# Editing a minibinder against a bacterial cytidylyltransferase

The target was 2-C-methyl-D-erythritol 4-phosphate cytidylyltransferase from a Marinimicrobia bacterium.

Target sequence: MNIAIILAGGSGTRFKSKIPKQYFKIGNKSIINYTIDSFEKSSQIDKIIIVVDKKYINQVSQENPQHIVVSGGKSRFESSYNGILACPKNCKKVLIHDAARPFVSQEIITSCIEALDNYEAVVTSIQTTDTVIKSKNMEVLQVEDRSQIFLNQTPQGFDYKTILNAHKNRAGSVTDDISLLDLDKTRCKVIKGSKKNIKITTNSDIQFAMNILNQN

Starting binder: DDDEEERAFLRRLLENAEEMFREAVRRLRQLLRGADSGTSPEQRRKNLRYAIEQVEWYGFFIQRLREELQ

Predicted structure:
């Protein structure tokens, strides 16, 4: 069983309209609904779990009666863990995806699921096109080799038991789920992402999203 | 400490899951009483199937969370 977990529990970041960004409408539906649709279209996703802030559970459940809705936590780590705990024990593969990334492609979803046949973890990433520097106190310390630097997106995919154990066995906070893994012990593959697979966080991101919708 | 924080986290999740279970049961009762009678027979069958699956899922989720709290 392959499960997609859609994370919509970002309680600390609000759009300018005071509505969380994933509930803002672009075109004829909310950002989160475009995201849900992308996973619904996949023949390789058996169930969708939507993790939302408690105050949006009733709304999202009513709009999505075909999917499981669970509460988020105080952090992305807690919200991700809530979604993972809601998976049945016969779950084999999990994709964890940001609700604010409505333009994930079917090719990316498929590549993530297929690569999990041979890897315990996968991460959707794009290579940086700009020069990257390391800095301290606003002084340049080092110019990095950008050919080895990738910028993470979602989905991030996992063998279910691997990511469940990683959540149970760690202390502290992390910025994404791949960071929970011991990369010395875990085979993790980069899946080629897309510039269109943006996370919508600003008004400029809204304009970019509208341009994507107008192209198709 | 970490164990107590983890148990407090799981208790909060269990409380929310129990509320969602009650909502799922309430929705199932509404459908059995004809709440979606204005839709096609095919859509009504889907709605009923989804409501049954929701009740079963939240029931399983509650059981799992109670086991984790043991």
């Amino acid at each position: 069983m392959n499960i997609a977990i859609i994370l919509a529990g970002g309680s600390g970041t609000r759009f300018k309209s005071k509505i969380p960004k994933q509930y803002f409408k672009i075109g004829n539906k909310s950002i989160i609904n475009y995201t849900i649709d992308s996973f619904e279209k996949s023949s390789q996703i058996d169930k969708i779990i939507i993790v939302v802030d408690k105050k949006y559970i009733n709304q999202v459940s009513q709009e999505n009666p075909q999917h499981i809705v669970v509460s988020g936590g105080k952090s992305r780590f807690e919200s991700s863990y809530n979604g993972i705990l809601a998976c049945p024990k016969n779950c084999k593969k999990v994709l964890i995806h940001d609700a604010a990334r409505p333009f994930v492609s079917q090719e990316i979803i498929t590549s993530c699921i297929e690569a999990l046949d041979n890897y315990e973890a996968v991460v959707t990433s794009i290579q940086t096109t700009d020069t990257v520097i390391k800095s301290k106190n606003m002084e340049v310390l080092q110019v990095e080799d950008r050919s080895q630097i990738f910028l993470n997106q979602t989905p991030q995919g996992f063998d279910y038991k691997t990511i469940l154990n990683a959540h149970k066995n760690r202390a502290g906070s992390v910025t994404d789920d791949i960071s929970l893994l011991d990369l010395d012990k875990t085979r993790c593959k980069v899946i080629k992402g897309s510039k269109k697979n943006i996370k919508i966080t600003t008004n400029s991101d809204i304009q970019f999203a509208m341009n994507i919708l107008n192209q198709n | 400490d970490d164990d107590e924080e983890e148990r407090a986290f799981l208790r909060r999740l269990l409380e929310n899951a129990e509320e969602m279970f009650r909502e799922a049961v309430r929705r199932l009762r509404q459908l059995l009483r004809g709440a979606d009678s204005g839709t096609s027979p095919e859509q009504r069958r889907k709605n009923l199937r989804y409501a049954i699956e929701q009740v079963e899922w939240y029931g399983f989720f509650i059981q799992r969370l109670r086991e984790e709290l043991q």

All structures and binding outcomes described here were computed, not measured.

## 1. R64Q

In the prediction, R64Q appeared to compromise binding severely and was dropped. Binder Arg64 had hydrogen-bonded to target Tyr160 and the Cys87 backbone, despite the like charge of nearby Lys168. Those bonds may have mattered in this parent, but the variant could not be placed reliably.

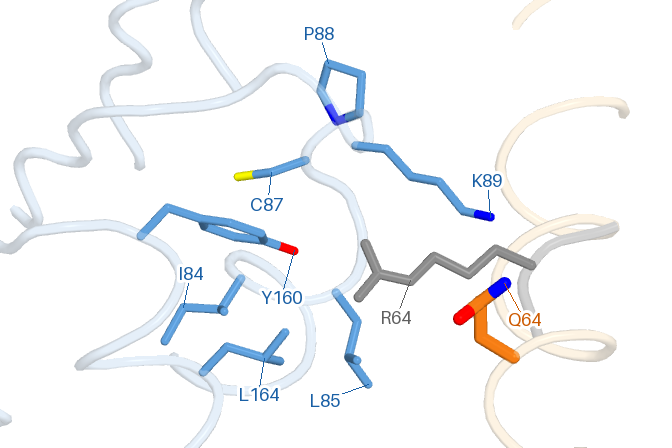
R64Q near target Cys87 and Tyr160, with the old side chain gray, the new one orange and target residues blue. Each close-up shows one of several predicted models, with close polar atoms joined by dashes; the text follows the consensus of the predictions, so the two can differ.

## 2. Y58W/E68M

Y58W/E68M seemed to hurt predicted binding badly and was discarded. Binder Tyr58 had rested against target Ile68 and Val69, hydrogen-bonding to the latter's backbone, while binder Glu68 formed a salt bridge with target Lys168. No dependable pose emerged; added bulk, lost charge or both could have been responsible.

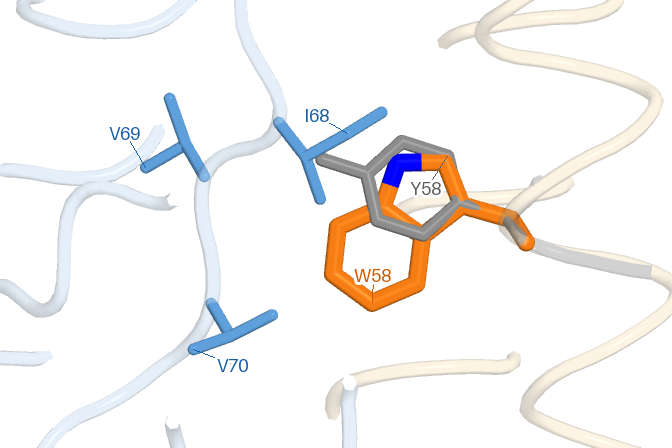
Y58W overlaid on the parent's pose beside target Ile68, Val69 and Val70.

## 3. L13I/F61L

With L13I/F61L, the binder was predicted to bind about as before, so the parent stayed. Binder Ile13 still met target Asn82, while binder Leu61 kept target Ala86 but lost Val70 and Leu85. New packing, of binder Trp57 against target Ile49 and binder Phe60 against target Lys89, may have compensated.

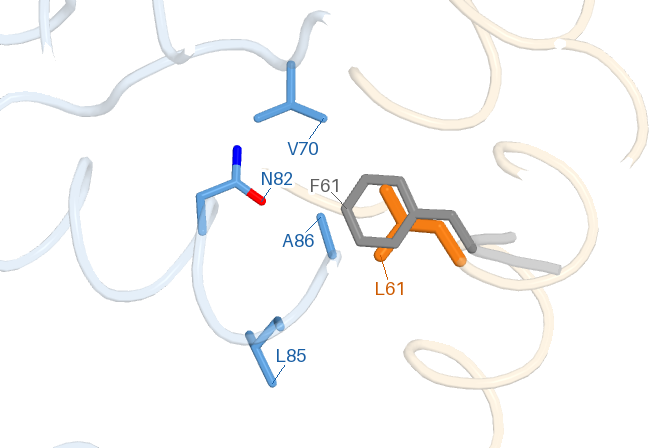
F61L among target Val70, Leu85 and Ala86.

## 4. Q54E

After Q54E, the binder showed a large loss in computed affinity, and the parent was retained. Binder Gln54 had hydrogen-bonded to the target backbone at Pro65 and His67. Charged glutamate cannot donate hydrogen bonds to backbone carbonyls, which may explain why the variant found no convincing position.

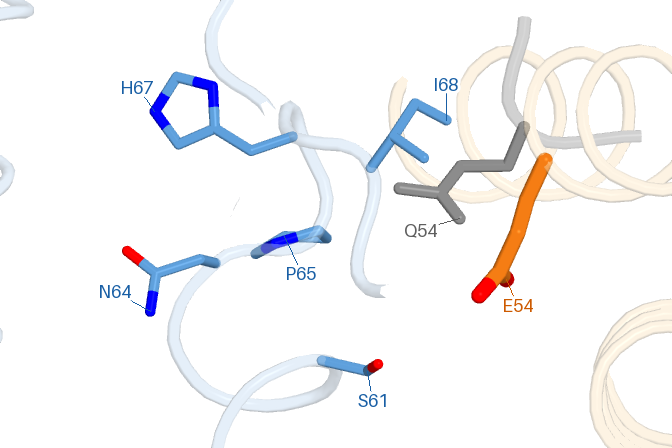
Q54E near target Pro65 and His67.

## 5. F61M/R64Y

F61M/R64Y was expected to leave the binder far less able to bind and was set aside. It replaced both the binder's ring against target Val70, Leu85 and Ala86 and its arginine bonded to target Cys87 and Tyr160. The new pose was uncertain, and the two effects could not be separated.

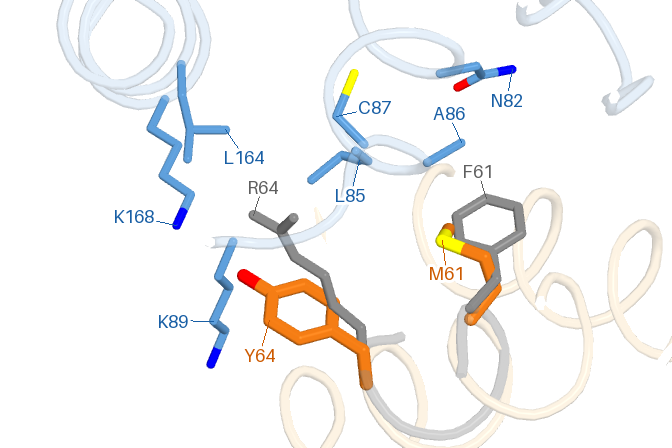
F61M/R64Y overlaid on the parent's pose near target Leu85, Ala86 and Cys87.

## 6. R64L

As modelled, R64L appeared to weaken binding greatly and was rejected. Leucine's side chain cannot hydrogen-bond, again suggesting that this parent relied on binder Arg64's polar contacts, although no trustworthy pose was available to check.

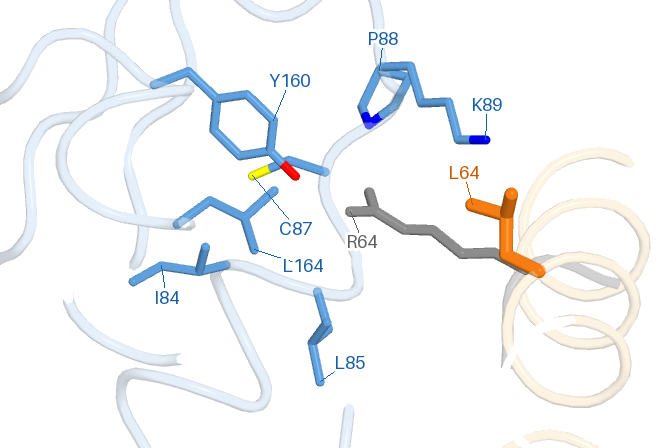
R64L overlaid on the parent's pose near target Cys87 and Tyr160.

## 7. L10K

L10K seemed not to matter for predicted binding and was not kept. Binder Leu10 had only grazed target Leu85, and the lysine merely brushed target Tyr81, so there was probably little to lose. Binder Trp57 again picked up target Ile49.

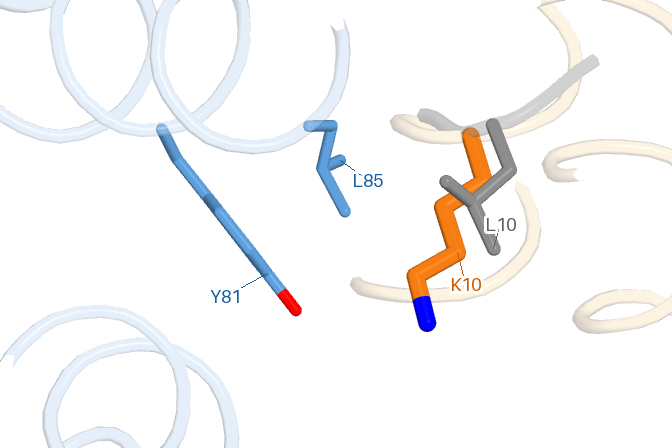
L10K beside target Tyr81 and Leu85.

## 8. E53M

With E53M, the binder was predicted to bind more readily, and this variant became the parent. Binder Glu53 had lacked a stable partner, whereas methionine packed against target Ile68. A flexible nonpolar chain plausibly suited that hydrophobic surface. Binder Trp57 also reached target Ile49, though that contact had accompanied neutral variants too.

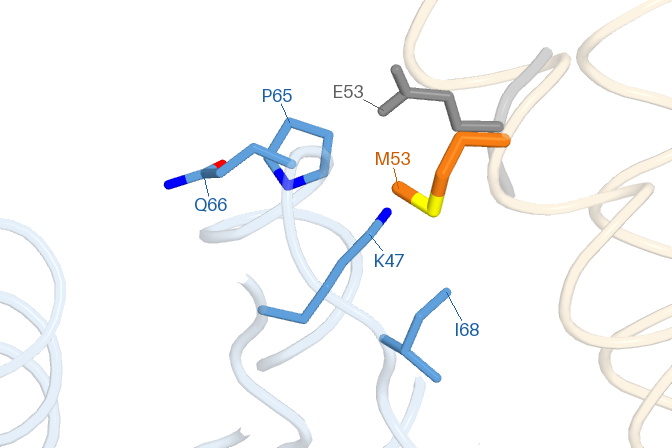
E53M near target Lys47 and Ile68.

## 9. Q54R

After Q54R, the binder showed a gain in computed affinity over the parent, and the edit was carried forward. Binder Gln54 had bonded to the target backbone at Pro65 and His67. Arginine hydrogen-bonded to it at Ser61, Asn64 and His67, and lay against target Ser61 and Pro65. Its reach and multiple donors probably suited these carbonyls, consistent with glutamate's poor showing.

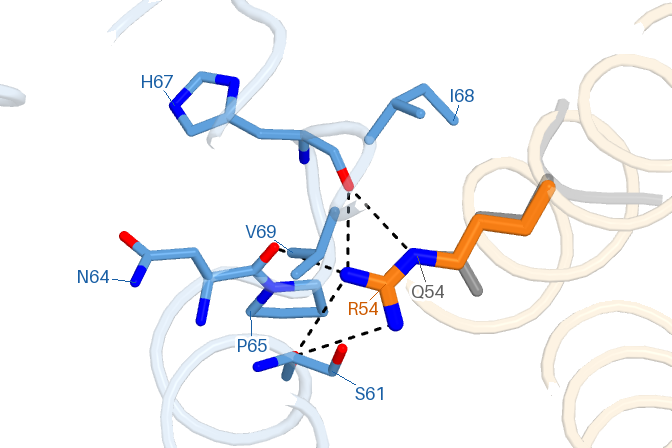
Q54R among target Ser61, Asn64, Pro65 and His67.

## 10. M20Q/W57I

M20Q/W57I was expected to leave the binder much less able to bind and was dropped. Binder Met20 had touched target Ile57. Binder Trp57 had covered target Lys47, Ile49, Ile68 and Pro88 and hydrogen-bonded to the Ala86 backbone. Either edit could have cost nonpolar packing, but the variant's placement was unresolved.

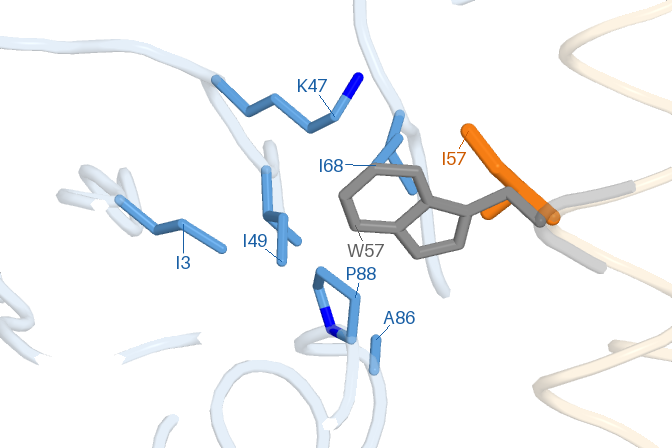
W57I near target Ile49, Ile68 and Pro88.

## 11. F60H/R64N

In the prediction, F60H/R64N appeared neutral, so the parent stood. Binder His60 lost phenylalanine's packing against target Cys87 and Pro88, and binder Asn64 lost arginine's hydrogen bonds. A salt bridge from binder Glu67 to target Lys89, plus extra packing by binder Leu13 and Trp57, may have compensated. Binder Arg64 was thus replaceable in this setting.

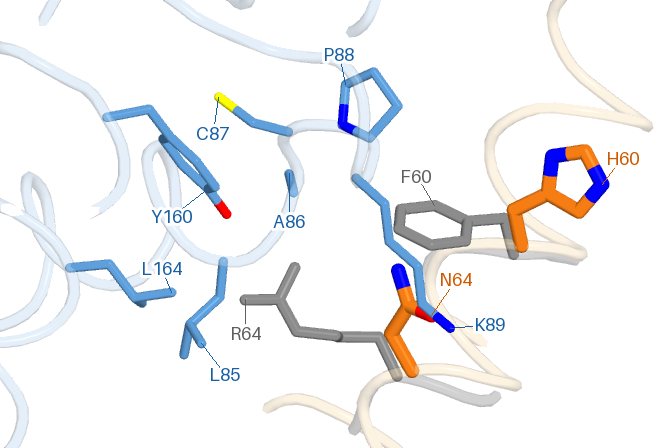
F60H/R64N beside target Cys87, Pro88 and Lys89.

## 12. E6I/F9Y

E6I/F9Y seemed to make little difference to predicted binding and was not adopted. Binder Ile6 gave up glutamate's salt bridge to target Arg170. Binder Tyr9 traded packing against target Tyr81 and Asn82 for hydrogen bonds to Asn82 and the Glu78 backbone. These bonds perhaps offset the losses, which included salt bridges elsewhere.

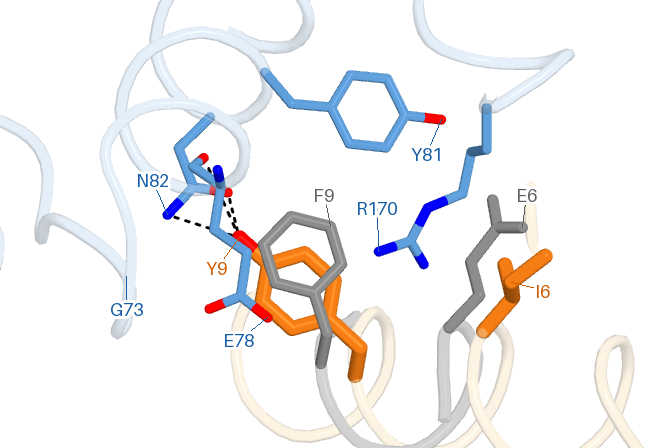
E6I/F9Y near target Glu78, Asn82 and Arg170.

## 13. E6H/F9I

Carrying E6H/F9I, the binder was predicted to engage the target more readily, and both edits joined the parent. Binder His6 leaned on target Tyr81 in place of the Arg170 salt bridge, while binder Ile9 retained only target Glu78. Binder Leu13 and Leu65 both gained target Leu85. The helices may have settled more snugly, but neither edit could be credited alone.

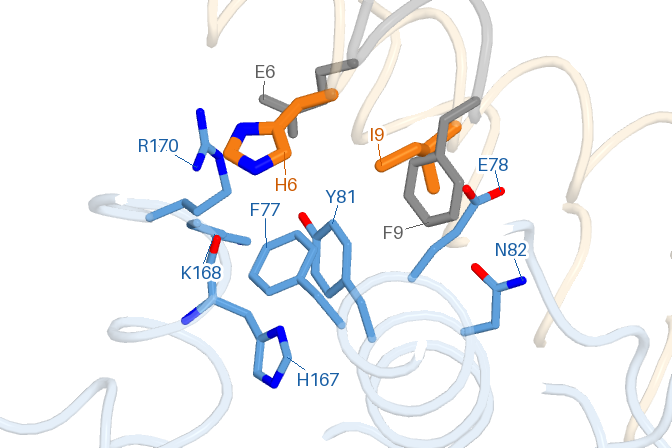
E6H/F9I near target Glu78, Tyr81 and Arg170.

## 14. Y50L

After Y50L, the binder showed a loss in computed affinity relative to the parent, so tyrosine stayed. Both side chains sat against target Pro65 and Gln66, and the contacts did not explain the difference.

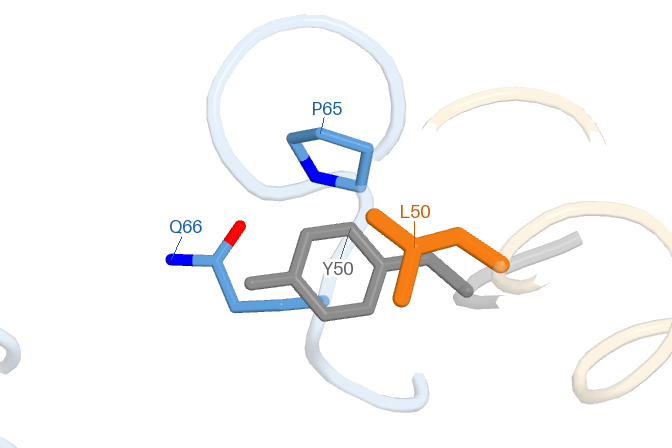
Y50L beside target Pro65 and Gln66.

## 15. F60G/F61L

F60G/F61L was expected to leave the binder better able to bind, and this variant became the parent. Binder position 60 had no lasting contact before or after, and binder Leu61 kept only target Ala86. Binder Asn16 and Arg54 gained hydrogen bonds to the target, although other contacts disappeared. A shift in fit might have helped, but the cause was unclear; F61L had been neutral alongside L13I in an earlier parent.

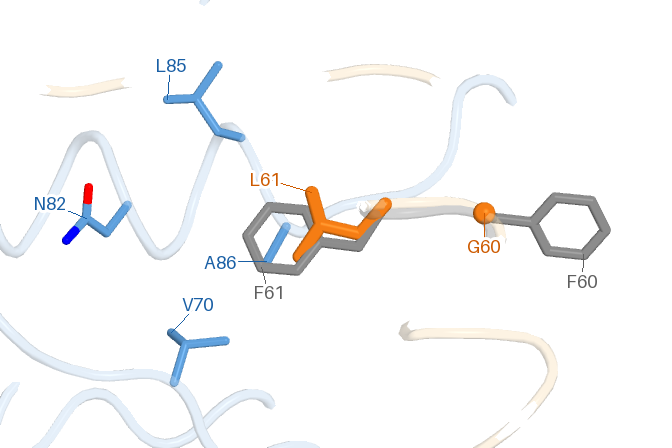
F60G/F61L near target Val70, Leu85 and Ala86.

## 16. I9V/L13K

As modelled, I9V/L13K appeared to compromise binding severely and was discarded. In this parent, binder Ile9 had packed against target Phe77, Glu78 and Tyr81; valine only skimmed Glu78. Binder Lys13 lost leucine's contact with target Val70, hydrogen-bonded to target Asn82 and formed a salt bridge with target Glu78, while binder Arg12 lost its own bridge there. The new polar contacts apparently could not repay the lost packing.

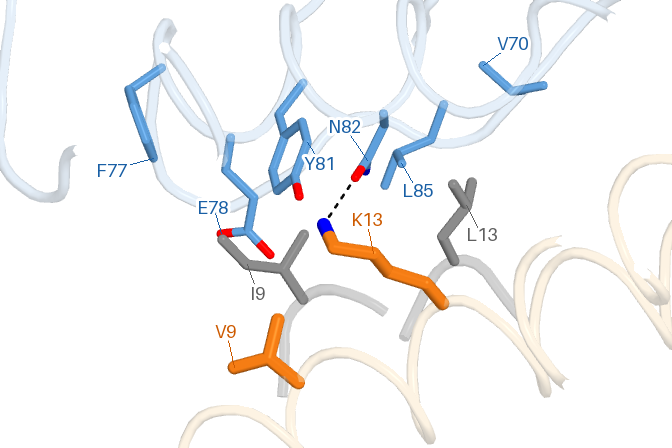
I9V/L13K among target Val70, Glu78, Asn82 and Leu85.

## The final design and what the predictions favor

The best design came from variant 15. It carried E6H/F9I/E53M/Q54R/F60G/F61L and was predicted to bind far better than the starting binder.

Final sequence: DDDEEHRAILRRLLENAEEMFREAVRRLRQLLRGADSGTSPEQRRKNLRYAIMRVEWYGGLIQRLREELQ

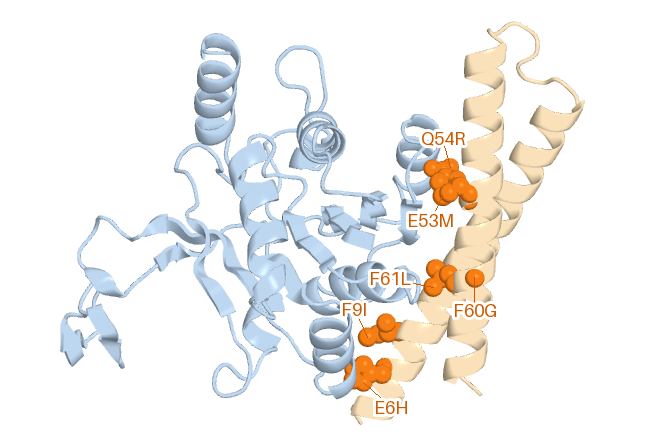
The final complex, with the target pale blue, the binder pale orange and side chains that differ from the start as orange spheres.

On the binder's second helix, the predictions favor nonpolar methionine at 53 against target Ile68, and a long hydrogen-bond donor, arginine, at 54 for the target backbone between Ser61 and His67. They prefer tyrosine to leucine at 50. They also support keeping binder Trp57 and Tyr58 around target Ile68, though each was changed only in a pair. Binder positions 60 and 61 did not need aromatic rings.

On the first helix, they favor binder His6 against target Tyr81, with hydrophobic side chains at 9, 13 and 20, all on evidence from paired edits. They argue against glutamate at binder position 54, and against shortening residue 9 while charging residue 13. Binder Arg64 is safest left in place, since its replacement was tolerated only alongside F60H in an improved parent.